Designing a nanobody against a Rhizobium formyl transferase domain protein

A tryptophan on a beta strand is the landmark of this site on the formyl transferase N-terminal domain-containing protein of Rhizobium sp. Root149. Around it lie other strand residues and loops that mix leucine and proline with acidic side chains.

The target sequence is: MPDHIREQARYCIGYHPSLLPLHPGKIAVAEAIAAGDRVTGGTVYHLTDAMDGGPIAFQDWCFIGKGETPADLWRRALGPMGLELLLKTVDHLAAYGFIPAEEQERV

The starting nanobody is: QVQLVESGGGLVQAGGSLRLSCAASGFISRNVFMWWYRQAPGKEREWVAAINVIIGTKWYADSVKGRFTISRDNAKNTVYLQMNSLKPEDTAVYYCNVLPIYRGRRKQDYWGQGTQVTVSA

The predicted pose of the binder on its target:
């Protein structure tokens, strides 16, 4: 039991509420809204020394509602999306023994 | 600087097929997402299909699942929409839209001219 927990801990993954590599950083939801983006999304990615810059495991998208606040967008879409994507990540690891990793394009 | 050119539209009878193309130019780096939208006369523009061009994930509106297939050719920087089993309800101008990987603020002017699809009974 403990050894399986330690082996799974070798993956360090996070969820960021943007379509990485777009809008990295702590105000990603507000940034997408302020930029006038029609869409945003969420990214499960591998944590590295680069802030929000590690390889992408899974990503999904959603529309931004006209006039929608960051809090409403989180509650309606980005929070639930994060849960779904993290569950997908765990399921993939259980089924295939690894988490997908696609390098982000630098900008 | 981003330019999108849709093509492949036309007149087809119900049950027929068309393949739309969206060629994108002016990018220094790859797009993250590409979408197809459509707009019928007197209706709001609606989403049809999407693809994440980096990881290959695809999404479809319920109205087109099983009939339409989105695909890409990254070497040509082109996205396709294969439309099978077309219905009169699919009649619309079809637009592609992109979300590029650069930081510039390009508002909603990343739309092309669109390509007309007309499905007759």
């Amino acid at each position: 039991m403990p050894d399986h927990i330690r082996e799974q801990a070798r993956y360090c993954i996070g969820y960021h509420p943007s379509l990485l590599p777009l809008h990295p950083g702590k105000i990603a939801v507000a940034e997408a809204i302020a930029a006038g983006d029609r869409v945003t999304g969420g990214t499960v990615y591998h944590l590295t020394d680069a802030m929000d810059g590690g390889p992408i495991a899974f990503q999904d998208w959603c529309f931004i509602g006209k006039g929608e606040t960051p809090a409403d967008l989180w509650r309606r879409a980005l929070g639930p999306m994060g849960l779904e994507l993290l569950l997908k990540t765990v399921d993939h690891l259980a089924a295939y023994g690894f988490i997908p990793a696609e390098e982000q394009e630098r900008v | 600087q981003v330019q999108l050119v849709e093509s492949g539209g036309g007149l087809v009878q119900a049950g027929g097929s068309l393949r739309l193309s969206c060629a994108a130019s002016g990018f220094i780096s790859r797009n993250v997402f590409m979408w197809w939208y459509r707009q019928a006369p007197g209706k709001e523009r609606e989403w049809v299909a999407a693809i994440n061009v980096i990881i290959g994930t695809k999404w479809y509106a319920d109205s087109v699942k099983g009939r339409f297939t989105i695909s890409r050719d990254n070497a040509k920087n082109t996205v396709y929409l294969q439309m099978n089993s077309l219905k009169p309800e699919d009649t619309a101008v079809y637009y592609c839209n992109v979300l590029p990987i650069y930081r510039g603020r390009r508002k909603q002017d990343y739309w092309g001219q669109g390509t007309q699809v007309t499905v007759s009974a």

All structures and effects on binding here are computed rather than measured, and they may be mistaken. Numbering is sequential along each chain and follows no antibody scheme.

The tryptophan is target W61, and in the starting model binder residues F33, W35, W47, A50 and W59 gather around it. The binder's CDR3 reaches target L22 and V107, while CDR2 meets target Q59, D60 and E102. Each candidate is made from, and compared with, the best design so far, called the template.

The first candidate swaps R to D at position 103 in CDR3, and predicted binding is essentially unchanged. Either side chain only grazes target V107, which may be why reversing the charge matters so little. Elsewhere, binder D109 gains a salt bridge to target R38, and binder R30 replaces S29 against target E105. The template stays.

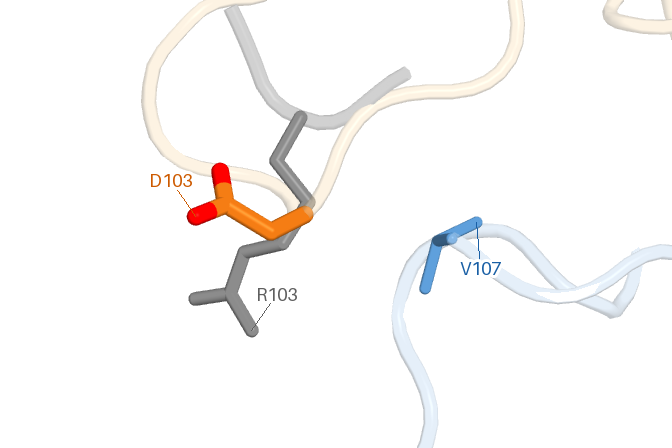
R to D at binder position 103 near target V107, with the old side chain gray, the new one orange and the target blue. The close-ups each come from a single predicted structure, whose polar contacts are dashed; a bond that most other predictions lack is treated as absent in the text.

Next come I to T at position 55 in CDR2 and I to P at position 101 in CDR3. Together they are predicted to destabilize the complex greatly. The isoleucines rest against target E102 and V107 respectively, and the variant cannot be placed reliably. Threonine offers less nonpolar surface and proline restricts the backbone, so either could be responsible.

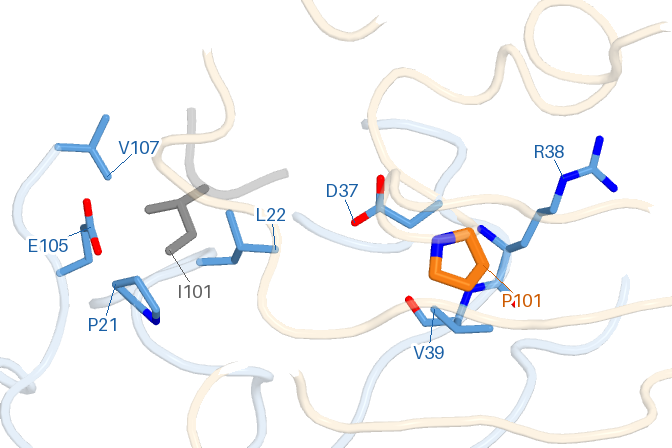
I to P at position 101, laid onto the template's pose, among target residues including L22, E105 and V107.

Pairing N to L at position 52 in CDR2 with R to S at position 103 gives a candidate far inferior by the score. Its binding mode is uncertain. Leucine cannot reproduce the hydrogen bond from binder N52 to target Q59, a plausible cause since binder R103 hardly meets the target, but the two swaps are not separated.

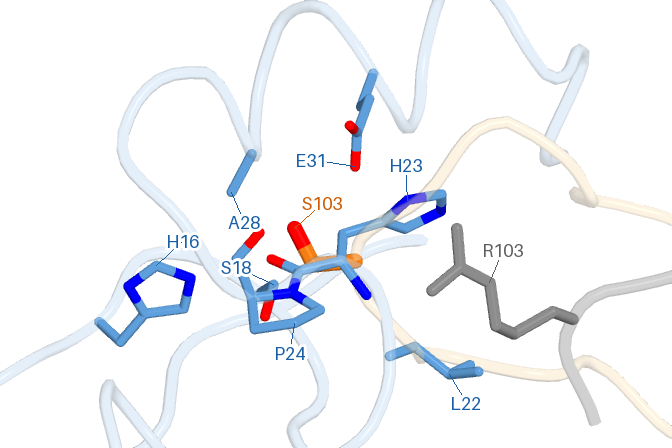
R to S at position 103, laid onto the template's pose, with target residues including L22, H23 and P24.

Swapping L to Q at position 99 in CDR3 is predicted to impair binding. The leucine lies against target L22, whereas the glutamine variant has no dependable pose. A polar amide is probably a poor partner for that nonpolar loop residue.

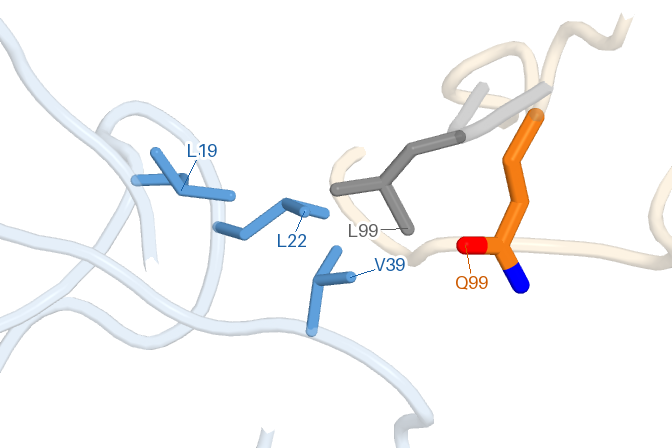
L to Q at position 99, with target L19, L22 and V39.

With F to V at position 33 in CDR1, predicted binding is sharply reduced. The phenylalanine ring spans target L19, Q59 and W61, and with valine no convincing complex emerges. Valine is also hydrophobic, but is likely too short to fill this space.

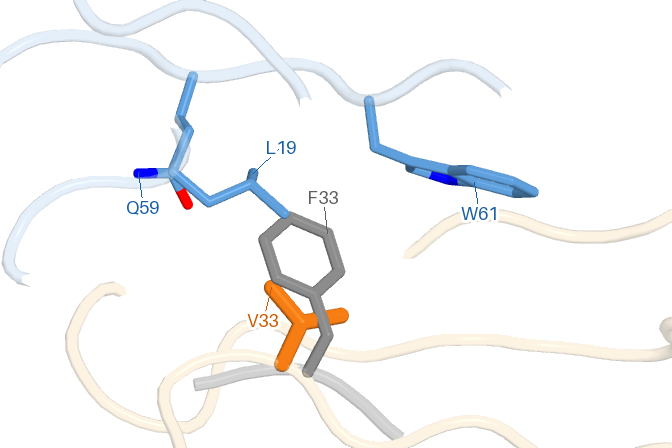
F to V at position 33, with target L19, Q59 and W61.

Changing Y to V at position 102 in CDR3 leaves predicted binding about level. The tyrosine leans on target V107, while valine finds no lasting partner, and binder S29 also loses its contact with target E105. These contacts appear dispensable, and the template is retained.

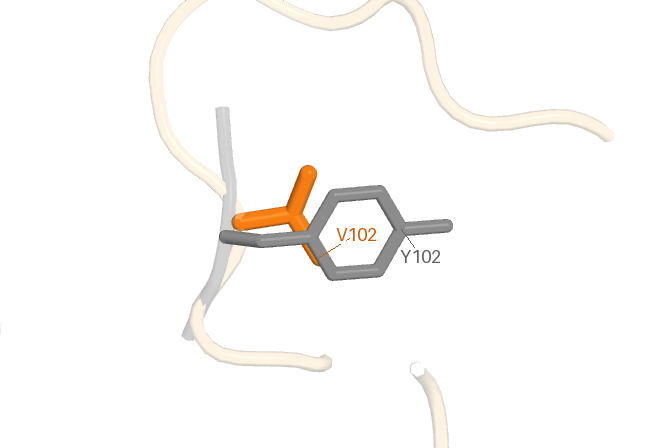
Y to V at position 102, with the old binder laid onto the new pose and no target residue near enough to draw.

The swap of W to V at position 35 in CDR1 is predicted to destabilize the complex severely. This tryptophan covers target V39 and W61, and the variant has no trustworthy placement. Removing so broad a ring presumably leaves a hollow over the target's strands.

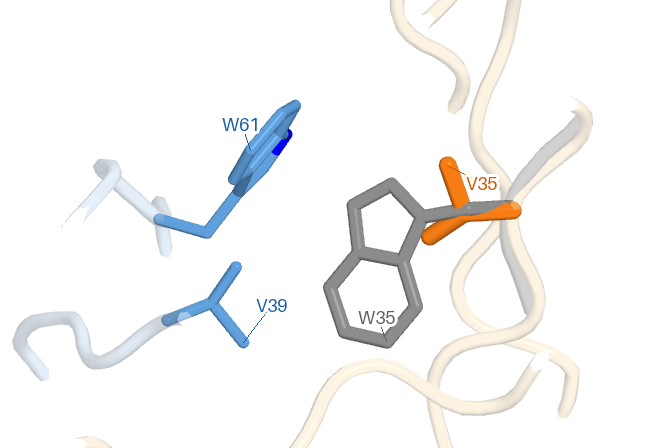
W to V at position 35, laid onto the template's pose, with target V39 and W61.

In CDR2, W to I at position 59 is far inferior by the score. Binder W59 both hydrogen-bonds to target D60 and presses against target D60 and W61. The variant's pose is unresolved, but isoleucine has neither a flat ring nor a side-chain donor, so both roles are probably lost.

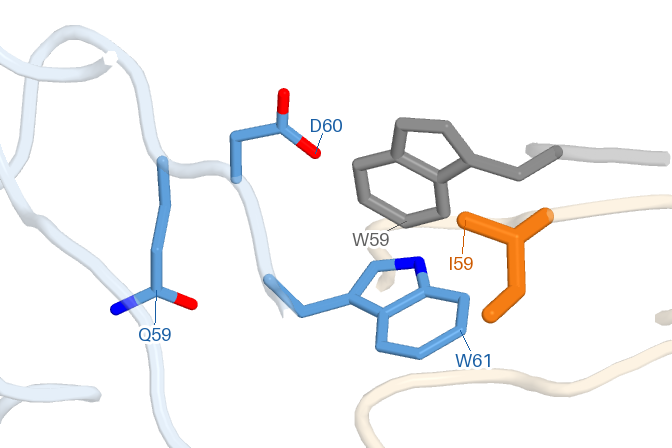
W to I at position 59, with target Q59, D60 and W61.

Another candidate takes W to M at position 59, and predicted binding is again greatly reduced, with no reliable pose. Methionine is longer and more flexible than isoleucine, yet it lacks the same ring and donor. Nonpolar character alone seems insufficient beside target D60 and W61.

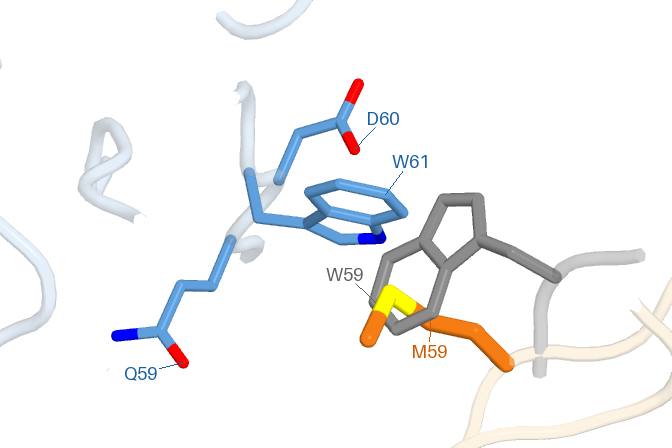
W to M at position 59, with target Q59, D60 and W61.

Swapping F to Y at position 33 is predicted to impair binding severely. Only a hydroxyl is added, yet the binder can no longer be positioned with confidence. The space among target L19, Q59 and W61 may offer that group neither room nor a partner. Taken with the valine result, this suggests a close fit to phenylalanine.

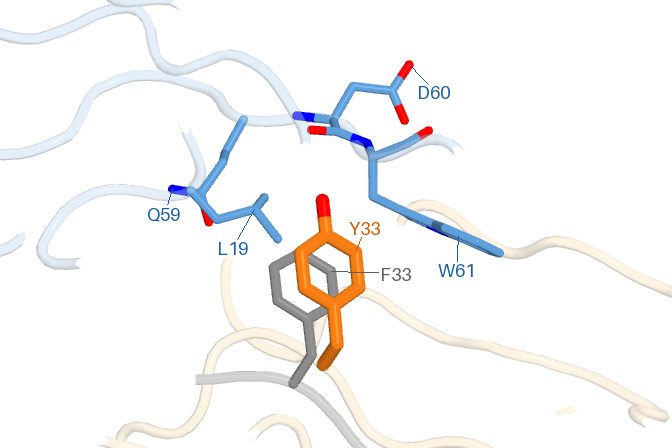
F to Y at position 33, with target L19, Q59, D60 and W61.

Combining N to F at position 31 in CDR1 with I to G at position 54 in CDR2 is predicted to stabilize the complex. Position 31 has no stable target contact before or after, and position 54 only brushes target E102 in both. Binder D109 gains a salt bridge to target R38 and binder S29 leaves target E105, but both changes also appear in the neutral first candidate. The contacts therefore do not explain the gain, and neither swap can be credited alone. Both enter the template.

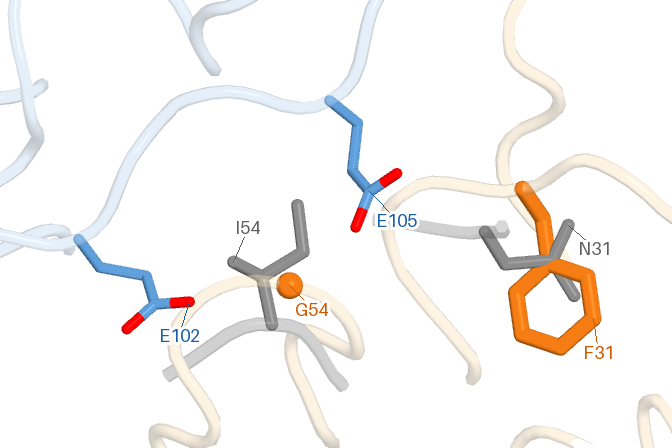
N to F at position 31 and I to G at position 54, with target E102 and E105.

On this template, Y to R at position 102 makes no appreciable difference to predicted binding. Both side chains merely skim target L22 and V107, consistent with the earlier tolerance of valine. Tyrosine stays.

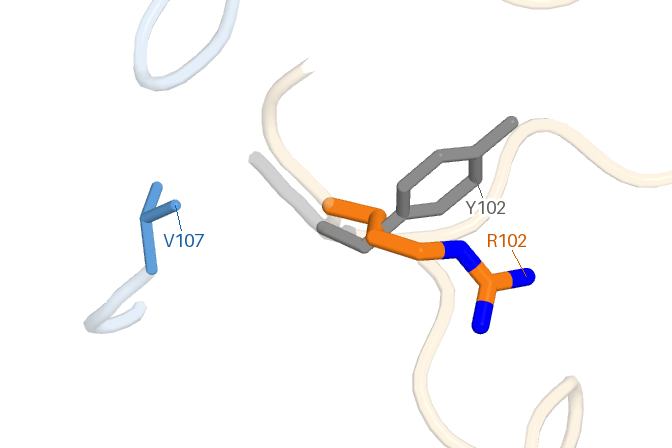
Y to R at position 102, with target V107.

After K to S at position 107 in CDR3, predicted binding is about the same. Lysine has no steady partner, while serine hydrogen-bonds to target D37. Such a bond may do little more than replace bonds to water. The swap is not kept.

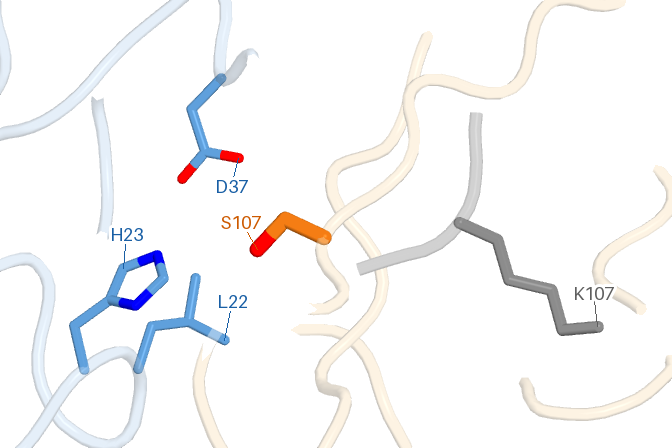
K to S at position 107, with the old binder laid onto the new pose, near target L22, H23 and D37.

The candidate with I to N at position 55 is inferior by the score. Isoleucine sits against target I56 and E102, whereas asparagine keeps only a faint touch on E102. The likely cost is lost nonpolar packing, which even a glutamate can offer through its methylene groups.

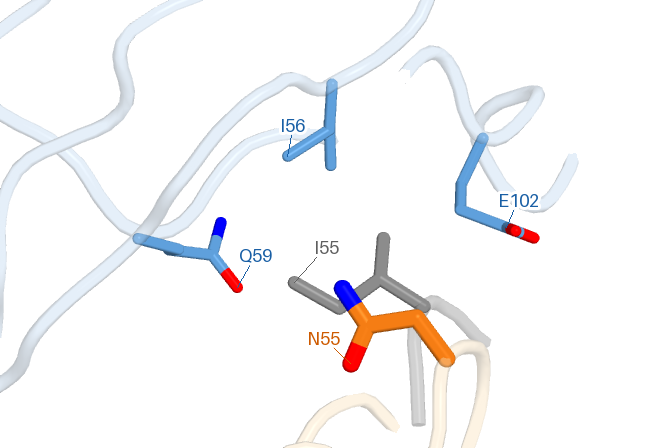
I to N at position 55, with target I56, Q59 and E102.

Exchanging R to K at position 106 in CDR3 leaves predicted binding effectively unchanged. The positive charge remains, as does a glancing contact with target A35 and G36. The template keeps its arginine.

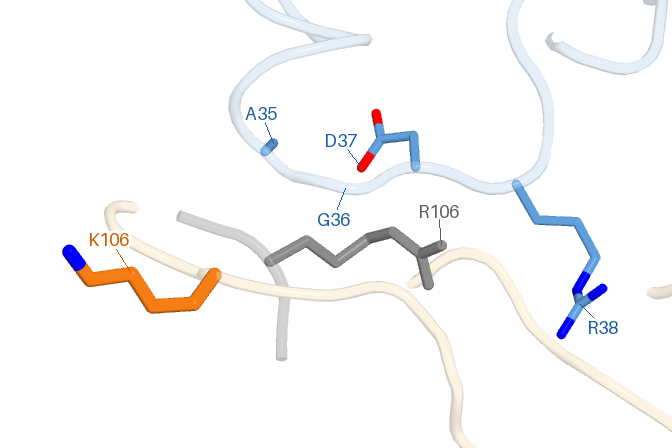
R to K at position 106, with target A35, G36, D37 and R38.

With I to L at position 101, predicted binding is improved. The pose shifts: isoleucine lies on target E105 and V107, but leucine settles against target P21 and L22, a nonpolar patch that may suit its shape. Binder R30 gains a salt bridge to target E102, binder F31 meets target I56 and E102, and binder L99 loses target L22. The benefit may come from this whole rearrangement, and the swap joins the template.

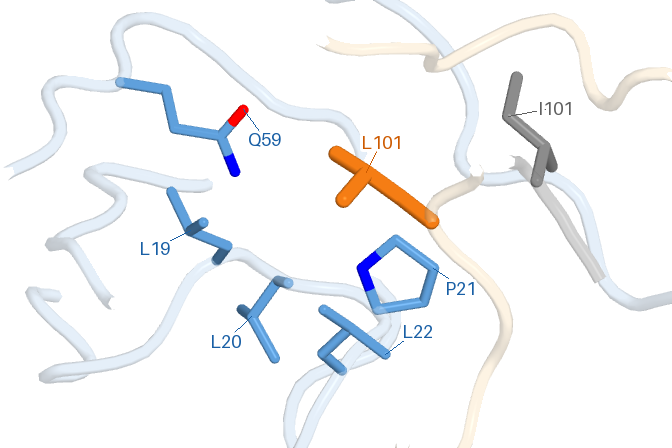
I to L at position 101, with the old binder laid onto the new pose, near target L19, L20, P21 and L22.

Swapping N to R at position 52 is predicted to improve binding. Arginine preserves the hydrogen bond to target Q59 and adds a salt bridge to target E102, so its reach and charge probably account for the gain. Binder I55 gains a backbone hydrogen bond to target E102, and binder L99 returns to target L22. Meanwhile binder R30 gives up its salt bridge, and binder F31 trades target I56 and E103 for E105. The swap is kept.

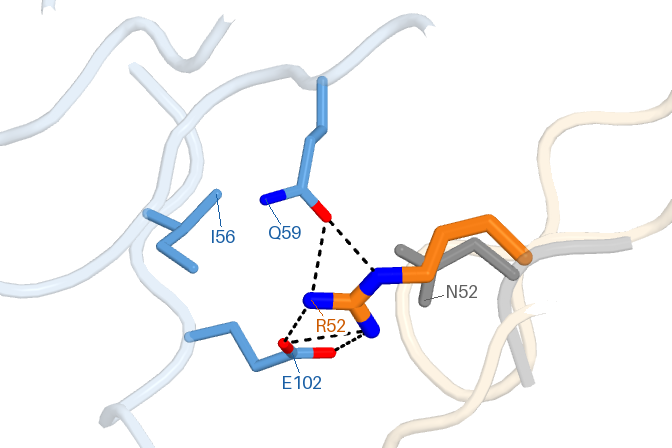
N to R at position 52, with target I56, Q59 and E102.

This candidate is the best overall, and far superior to the start by the score. It carries N to F at position 31, N to R at position 52, I to G at position 54 and I to L at position 101, and its interface is predicted with confidence.

Its sequence is: QVQLVESGGGLVQAGGSLRLSCAASGFISRFVFMWWYRQAPGKEREWVAAIRVGIGTKWYADSVKGRFTISRDNAKNTVYLQMNSLKPEDTAVYYCNVLPLYRGRRKQDYWGQGTQVTVSA

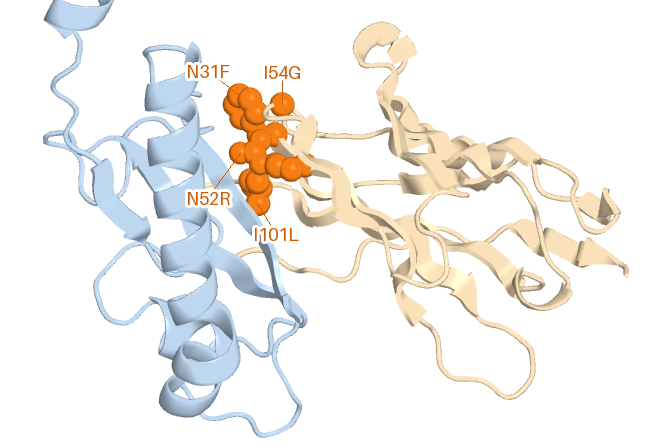
The final complex, with the target pale blue, the binder pale orange and side chains that differ from the start as orange spheres.

The predictions favor a binder that surrounds target W61 with aromatic rings: phenylalanine at position 33 and tryptophans at 35 and 59, the last also hydrogen-bonding to target D60. The binder's framework residues Y37 and W47 extend this surface to target F63, though neither is varied. Around that core, they favor a long, positive donor at position 52 for target Q59 and E102, leucines at 99 and 101 for the loop bearing target L22, and isoleucine at 55. Binder F31 and G54 are supported only as a pair.

The models argue against smaller aliphatic side chains in the aromatic core, a hydroxyl on the ring at position 33, and polar amides at 55 or 99. Binder positions 102, 103, 106 and 107 tolerate the single swaps tried, without predicted gain, although those swaps all precede the shift in pose that comes with L101.